# Single-residue replacements in a minibinder against a Nostoc KIF-binding protein

The starting design is a helical minibinder of 66 residues that lies against a mostly helical surface of its target, a KIF-binding protein from an unclassified Nostoc. The target sequence may represent one domain of that protein. All structures and binding effects described here come from computation, not from measurement.

Target sequence: MRTSYIEYATGMFLQSLEHCTEQAVNALDNIYLDPWTNCKWKTRLYKILVKTEEEVVKRLEDSKSNEENPQEVVKSLGDKLMKESRTYAYSTAFANPFTEAPYIKVQVETYYKLANILFLISTIDTENIINLGQ

Starting design: LEAEIEAEADRLVRVYEEQSGHTAAAESGVITPEEFAALRAPHRPDVKELVTERAKLEDRRRERRQ

Predicted starting complex, target first:
């Protein structure tokens, strides 16, 4: 039951992360000021996505071996990513509006989408997963 | 496999050089070969880093599909 929910949540998140990655890379390419600036911002984006995937997957795996409520774990991960989104949004006030802010906004949107996916997953009761565990 | 990352980085550097206009400037003599190389040199590590980080995410996807 708990393991089945966590495995479901992990799979849903990773599938959504793949889709969000494609959207974010395309968004960076549409900004396109010059190839070297674009390269640096893509690198930052991929680093964020790699770190985020590792943290989410590790947290969910760790939750299998403790007594935490798995829906609350997923929700707390969503809260963390939403906080990251807000942090990057605030940093646009200190960013160059032509060379930095548009790229930072892609990071904001990416975190926002991933946070909302986690919030959606957290609304799925473990009882609704029982038949999938069969 | 490291060779694949190096080759992709070299390919991408050339793409970016053409997009920036540096290749055309070197071909027309507006900049010297030495100036062209100097424009390239600081960017190749950045491009290699991009290819490396992208590969990490792609490798994790392959592991999941197994």

Helix 1 of the binder covers one end of the site, where its Tyr16, Glu17, Gln19 and Ser20 gather around target Tyr32, Pro35, Trp36 and Cys39. Helix 3 supplies the rest of the interface. It begins with binder His43 and Val47 against target Trp36, passes target Tyr46 with binder Leu50, Arg54 and Leu57, and ends in a run of arginines facing target Glu18, Glu53 and Glu54. Each candidate carries one replacement and is compared with the working design, meaning the best design up to that point.

## 1. K56H

Incorporating K56H is predicted to reduce affinity sharply. Binder Lys56, in helix 3, rests against target Val50, whereas the histidine candidate cannot be placed on the target with confidence. A short, rigid ring may be a poor substitute for the flexible lysine chain, although no reliable structure is available to support this. The starting design remains the working design.

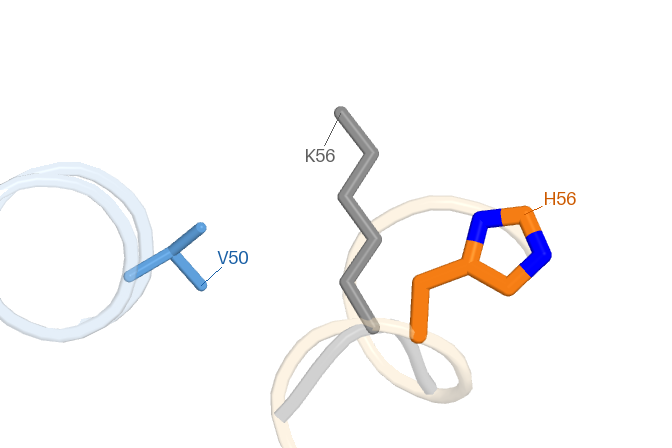
Close-up of K56H laid onto the earlier design's pose, with the old side chain in gray, the new one in orange and target Val50 in blue. Only one of the repeated predictions is pictured each time, with dashes for its possible hydrogen bonds; the text follows the consensus of the predictions, so the two can differ.

## 2. H43Q

Predicted binding of the target deteriorates after H43Q. Binder His43, early in helix 3, lies against target Trp36, while glutamine makes a backbone hydrogen bond with that residue instead. The binder shifts, bringing its Pro45 onto target Pro35 and Trp36 and taking its Tyr16 and Glu17 off Trp36. The histidine ring may therefore help hold both helices around the tryptophan. His43 is retained.

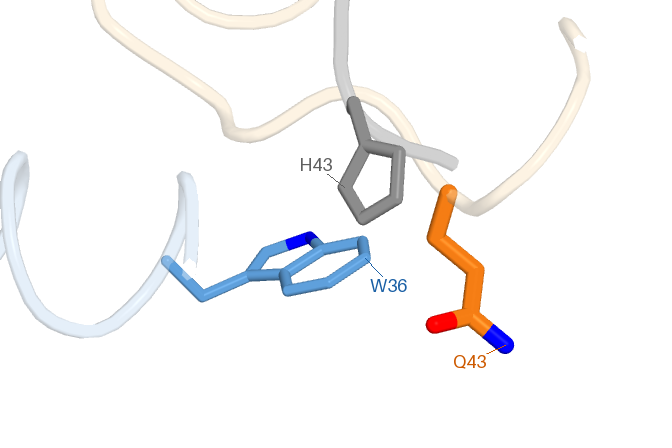
H43Q beside target Trp36, with the old binder laid onto the new pose.

## 3. L1M

When L1M is introduced, the modelled complex is tighter. The position lies in a loop at the binder's amino terminus, and neither leucine nor methionine keeps a steady hold on the target, so the contacts do not explain the gain. L1M is carried forward into the working design.

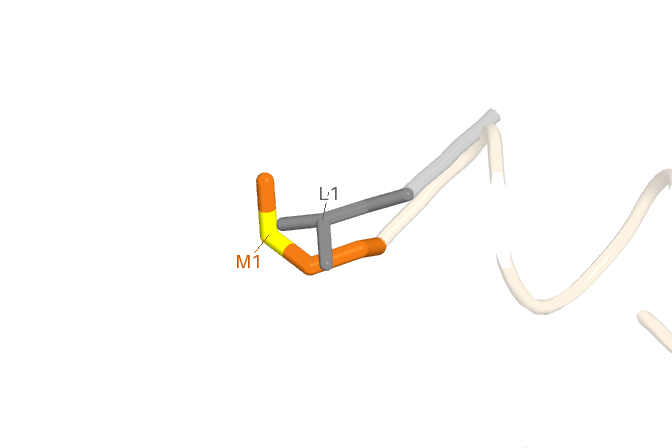
Close-up of L1M, with no target residue near enough to be drawn.

## 4. R54L

The affinity prediction for R54L is a steep decline from the working design. Binder Arg54, midway along helix 3, lies against target Tyr46, and with leucine in its place no dependable binding arrangement emerges. Arginine can offer an aromatic ring both a long aliphatic chain and a flat, positively charged end group, and a shorter hydrophobic side chain is apparently no substitute. The replacement is set aside.

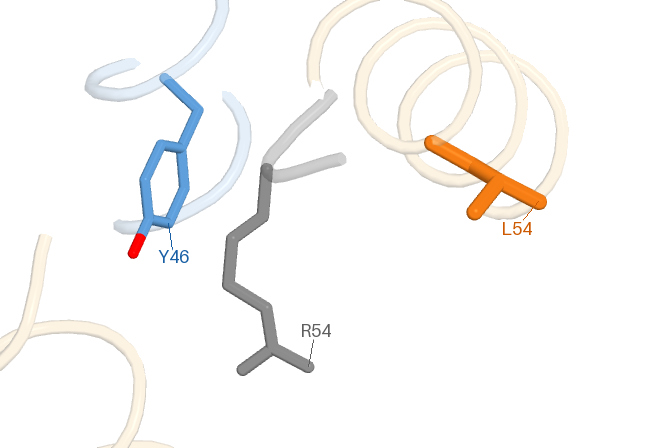
R54L near target Tyr46, with the variant laid onto the earlier design's pose.

## 5. E18V

With E18V, computed binding improves. Binder position 18, in helix 1, has no persistent target contact as either glutamate or valine. The differences appear in helix 3, where binder Arg60 gains a hydrogen bond to the backbone of target Val50, and binder Arg64 recovers the salt bridge to target Glu53 seen in the starting design. Any effect of removing the charge is presumably indirect. E18V joins L1M in the working design.

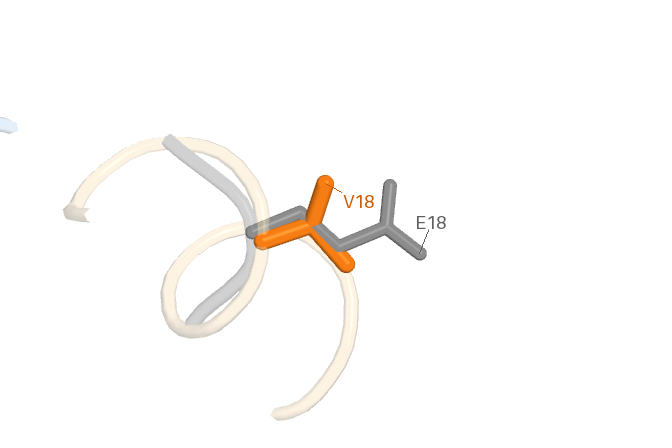
Close-up of E18V on the binder, with no target residue within drawing distance.

## 6. R60H

Incorporating R60H is expected to reduce affinity. Binder Arg60, late in helix 3, hydrogen bonds to the backbone of target Val50 and forms a salt bridge with target Glu54. Histidine still touches Glu54 and hydrogen bonds to target Glu53, but the earlier polar links are gone, probably because it is shorter and largely uncharged. The pose also shifts, and binder Tyr16 and Glu17 leave target Trp36. Arg60 stays.

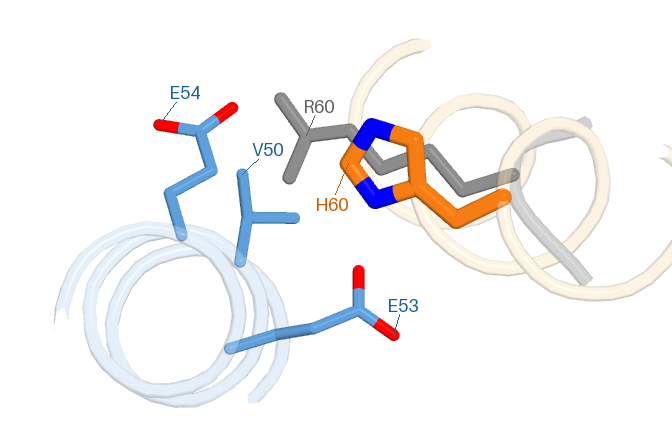
R60H with target Val50, Glu53 and Glu54.

## 7. D46E

Predicted binding remains comparable after D46E. In the working design, binder Asp46 of helix 3 forms a salt bridge with target Lys40. The longer glutamate gives up that pairing and only grazes target Cys39 and Thr43, while binder Val47 loses touch with target Trp36. The salt bridge thus seems to add little, as is common for charge pairs that compete with water. The replacement is not carried forward.

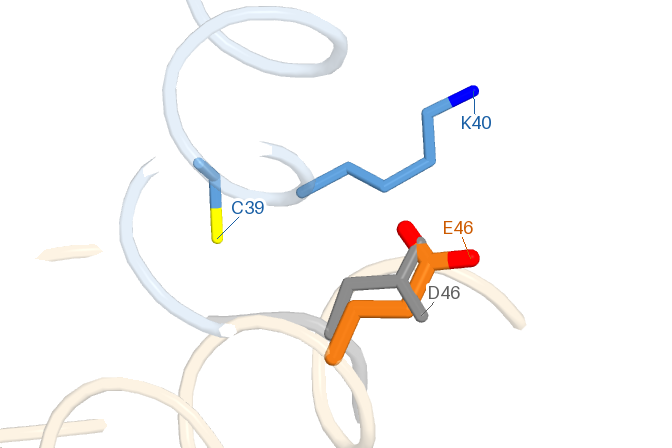
D46E with target Cys39 and Lys40.

## 8. R54K

When R54K is introduced, the complex is predicted to be weaker. Lysine keeps both the positive charge and the helix 3 contact with target Tyr46, but the helix 1 contacts change. Binder Tyr16 and Glu17 come off target Trp36, and binder Leu12 and Val15 meet target Tyr32. The penalty is milder than with leucine, which suggests that a long cationic side chain supplies part of what arginine provides. The working design keeps Arg54.

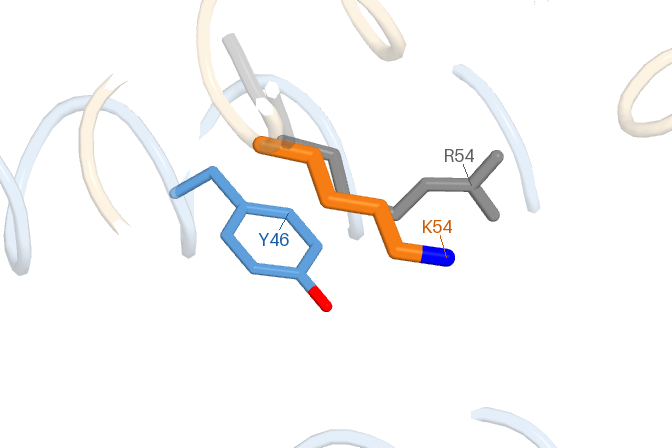
R54K beside target Tyr46.

## 9. K56M

For K56M, computed affinity falls below that of the working design. Methionine resembles lysine in length and flexibility, yet it does not maintain the contact with target Val50. Nearby in helix 3, binder Leu57 parts from target Leu49, and binder Arg60 trades its hydrogen bond to the target Val50 backbone for simple packing. Together with K56H, this suggests that the lysine's charge matters, though it has no salt-bridge partner on the target. Lys56 is retained.

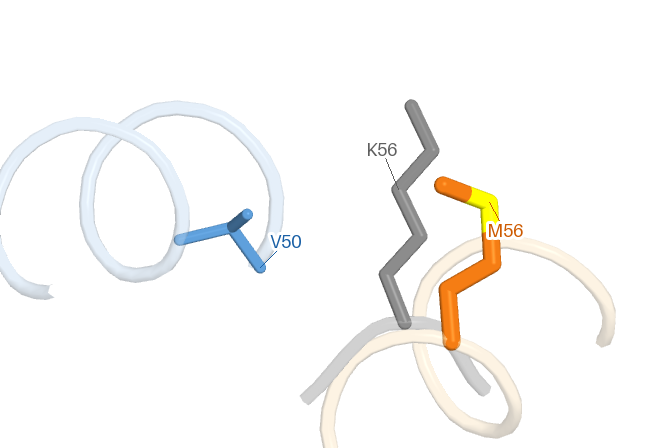
K56M beside target Val50.

## 10. E49H

In the case of E49H, predicted binding suffers greatly. Binder Glu49, in helix 3, lies against target Thr43 and Lys47 and forms a salt bridge with the lysine. Histidine keeps only the Thr43 contact, and binder Arg60 also loses its hydrogen bond to target Val50. Loss of the negative charge opposite target Lys47 is the likeliest cause, which would make this pairing more important than the one at target Lys40. The candidate is dropped.

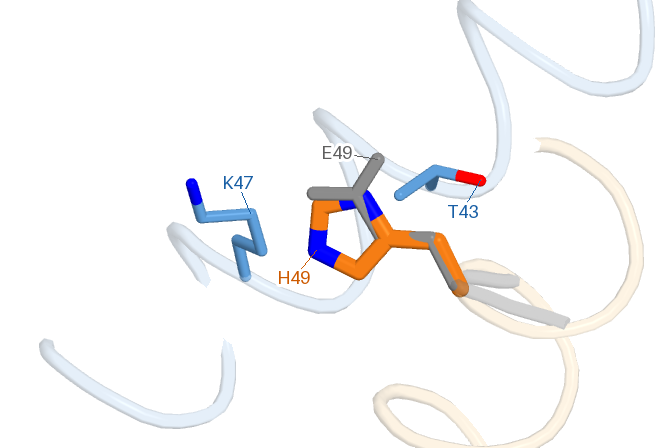
E49H with target Thr43 and Lys47.

## 11. H43S

Incorporating H43S lowers the modelled affinity. Where binder His43 reaches target Trp36, the small serine makes no lasting contact. The binder moves so that its Pro42 meets target Pro35, Trp36 and Cys39, while its Tyr16, Glu17 and Val47 all lose Trp36. As with glutamine, removing the ring appears to unsettle the surrounding cluster. The working design is unchanged.

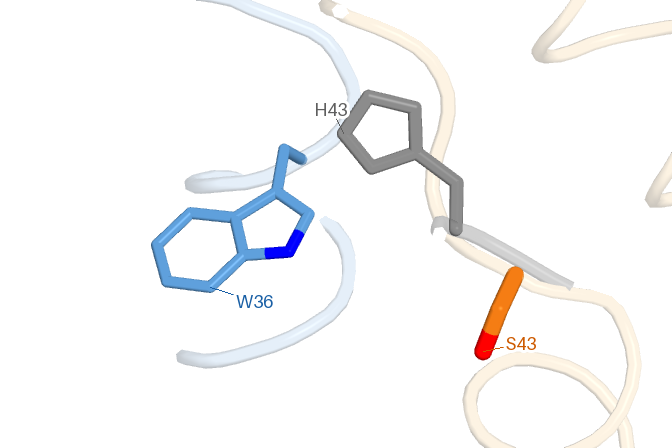
H43S with target Trp36.

## 12. H43R

Binding of the target is predicted to deteriorate after H43R. Arginine does preserve the contact between binder position 43 and target Trp36, but the pose shifts again, and binder Tyr16 and Glu17 are displaced from the tryptophan. Reaching Trp36 is apparently not enough. The glutamine, serine and arginine candidates together suggest that histidine's compact ring suits the space beside helix 1, and His43 is kept.

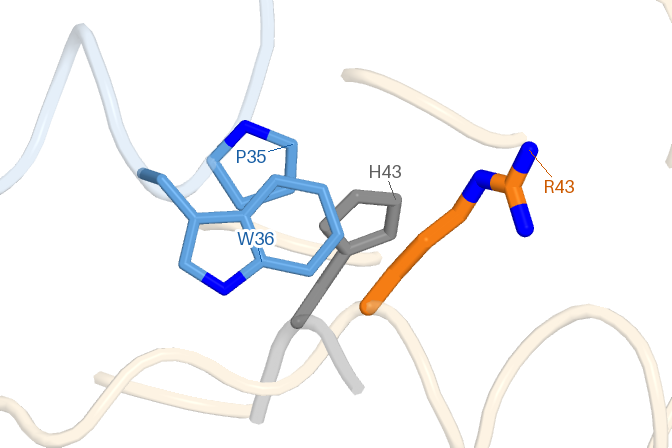
H43R with target Pro35 and Trp36, the old binder laid onto the new pose.

## 13. L57K

When L57K is introduced, the computed complex is weaker. Binder Leu57, in helix 3, sits on a hydrophobic patch formed by target Tyr46, Leu49 and Val50. Lysine loses Leu49 but reaches target Thr21 and forms a salt bridge with target Glu53. Meanwhile, target Val50 loses its packing with binder Lys56 and its hydrogen bond from binder Arg60. The new charge pair does not seem to repay the loss of a branched, nonpolar side chain. Leu57 stays.

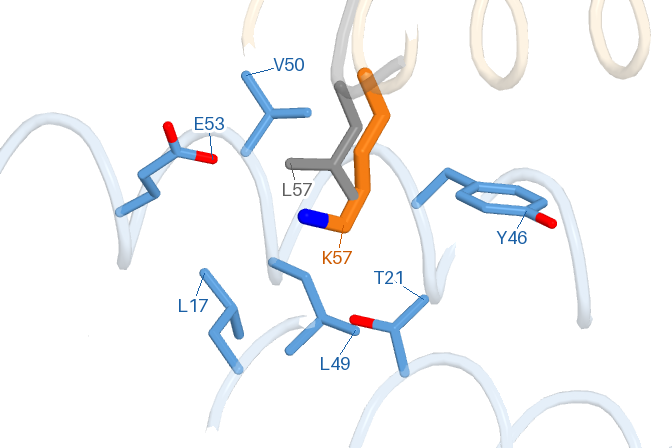
L57K among target Leu17, Thr21, Tyr46, Leu49, Val50 and Glu53.

## 14. E53L

The affinity prediction for E53L is a decline from the working design. Binder Glu53, in helix 3, rests against target Lys47, and leucine extends that contact to target Tyr46 and Val50. However, the salt bridges from binder Asp46 to target Lys40 and from binder Arg64 to target Glu53 disappear, and binder Val47 leaves target Trp36. The extra local packing may come at the expense of the wider fit, or an acidic residue may simply suit the nearby lysine better. The replacement is not adopted.

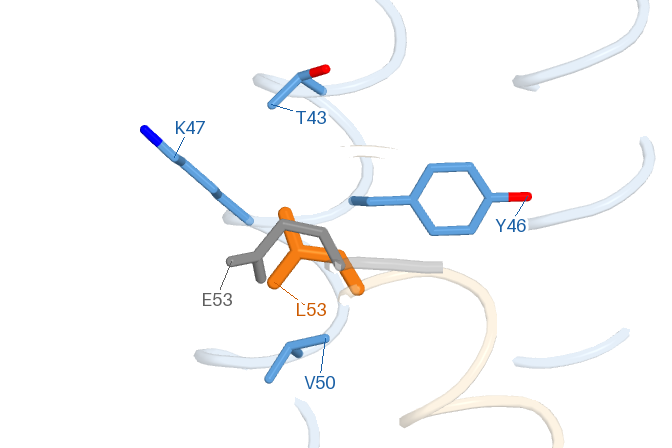
E53L on the binder, with target Thr43, Tyr46, Lys47 and Val50.

## 15. P42K

With P42K, predicted binding improves. Binder position 42, near the start of helix 3, makes no sustained target contact as proline or lysine, but binder Ser20 and His22 now close onto target Trp36. Proline constrains the backbone and lacks an amide hydrogen, so replacing it may let this end of the binder settle around the tryptophan. A role for the added charge cannot be excluded. P42K joins L1M and E18V in the working design.

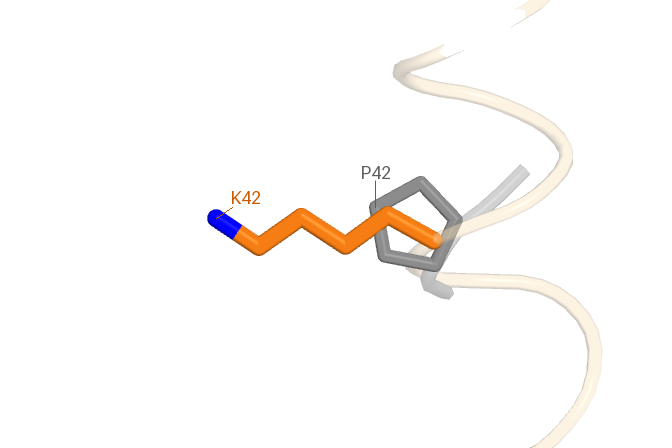
Close-up of P42K, with no target residue close enough to appear.

## 16. R54F

Incorporating R54F is expected to reduce affinity severely. Phenylalanine could in principle stack on target Tyr46, where binder Arg54 lies, but the candidate yields no trustworthy pose. Both uncharged replacements at this position fare far worse than arginine, while lysine costs less, a pattern consistent with a preference for a long cationic side chain beside the tyrosine. Arg54 is retained.

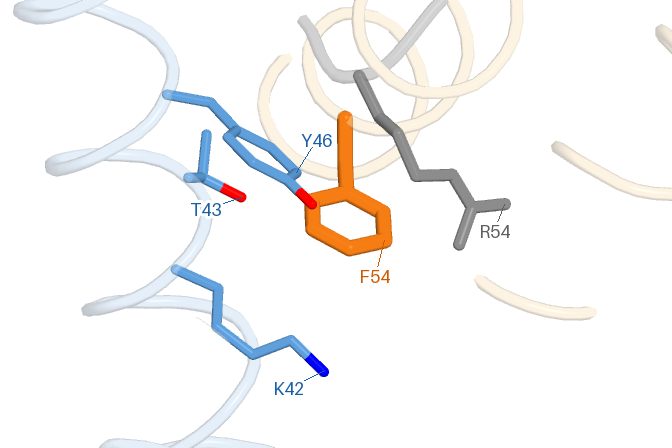
R54F with target Lys42, Thr43 and Tyr46.

## 17. R64V

Modelled binding remains comparable after R64V. Binder Arg64, near the end of helix 3, touches target Leu14 and forms a salt bridge with target Glu53. Valine keeps the Leu14 contact without the charge pair, suggesting that this peripheral salt bridge is dispensable. With no predicted gain, the working design keeps Arg64.

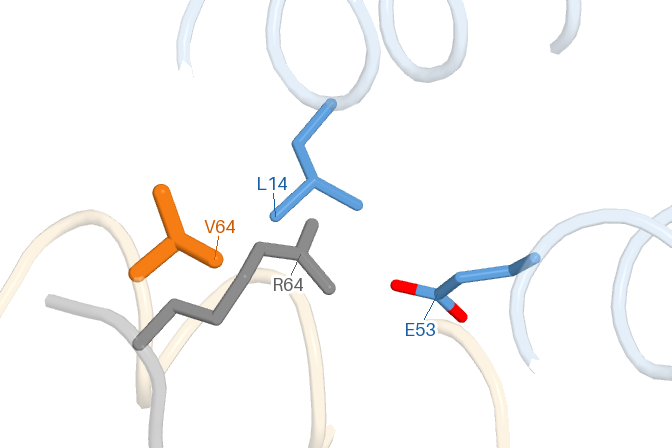
R64V with target Leu14 and Glu53.

## The final design and the target's preferences

The best design overall carries L1M, E18V and P42K. Its predicted binding is far better than that of the starting design, and its interface is modelled with confidence.

Final design: MEAEIEAEADRLVRVYEVQSGHTAAAESGVITPEEFAALRAKHRPDVKELVTERAKLEDRRRERRQ

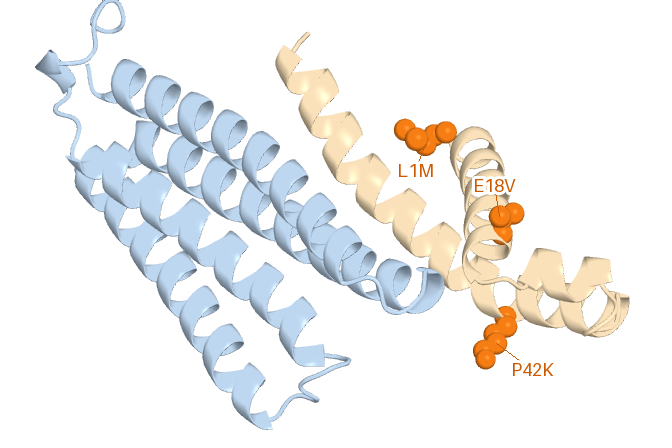
The whole final complex, with the target in pale blue, the binder in pale orange and the side chains changed by L1M, E18V and P42K as orange spheres.

None of the retained replacements makes steady contact with the target. The predictions favor preserving the contacting side chains while varying positions outside the interface, where a change can be accompanied by new contacts elsewhere.

Around target Trp36, the favored arrangement has histidine at binder position 43, together with binder Tyr16, Glu17, Ser20, His22 and Val47. In the middle of the site, the predictions favor binder Glu49 and Glu53 facing target Lys47, binder Arg54 against target Tyr46, and nonpolar binder Leu57 on target Tyr46, Leu49 and Val50. Binder Leu50 also packs here, though no candidate tests it. Lysine is preferred at binder position 56, even though it is not among the final design's contacts. At the acidic end of the site, binder Arg60 is favored opposite target Glu54, and the untested binder Arg61 and Arg65 pair with target Glu18. Binder positions 46 and 64 tolerate the replacements tried.

The predictions weigh most heavily against hydrophobic residues at binder position 54 and histidine at positions 49 and 56. They also disfavor a charge on the hydrophobic patch, added local packing that costs contacts elsewhere, and replacements that draw binder helix 1 away from target Trp36.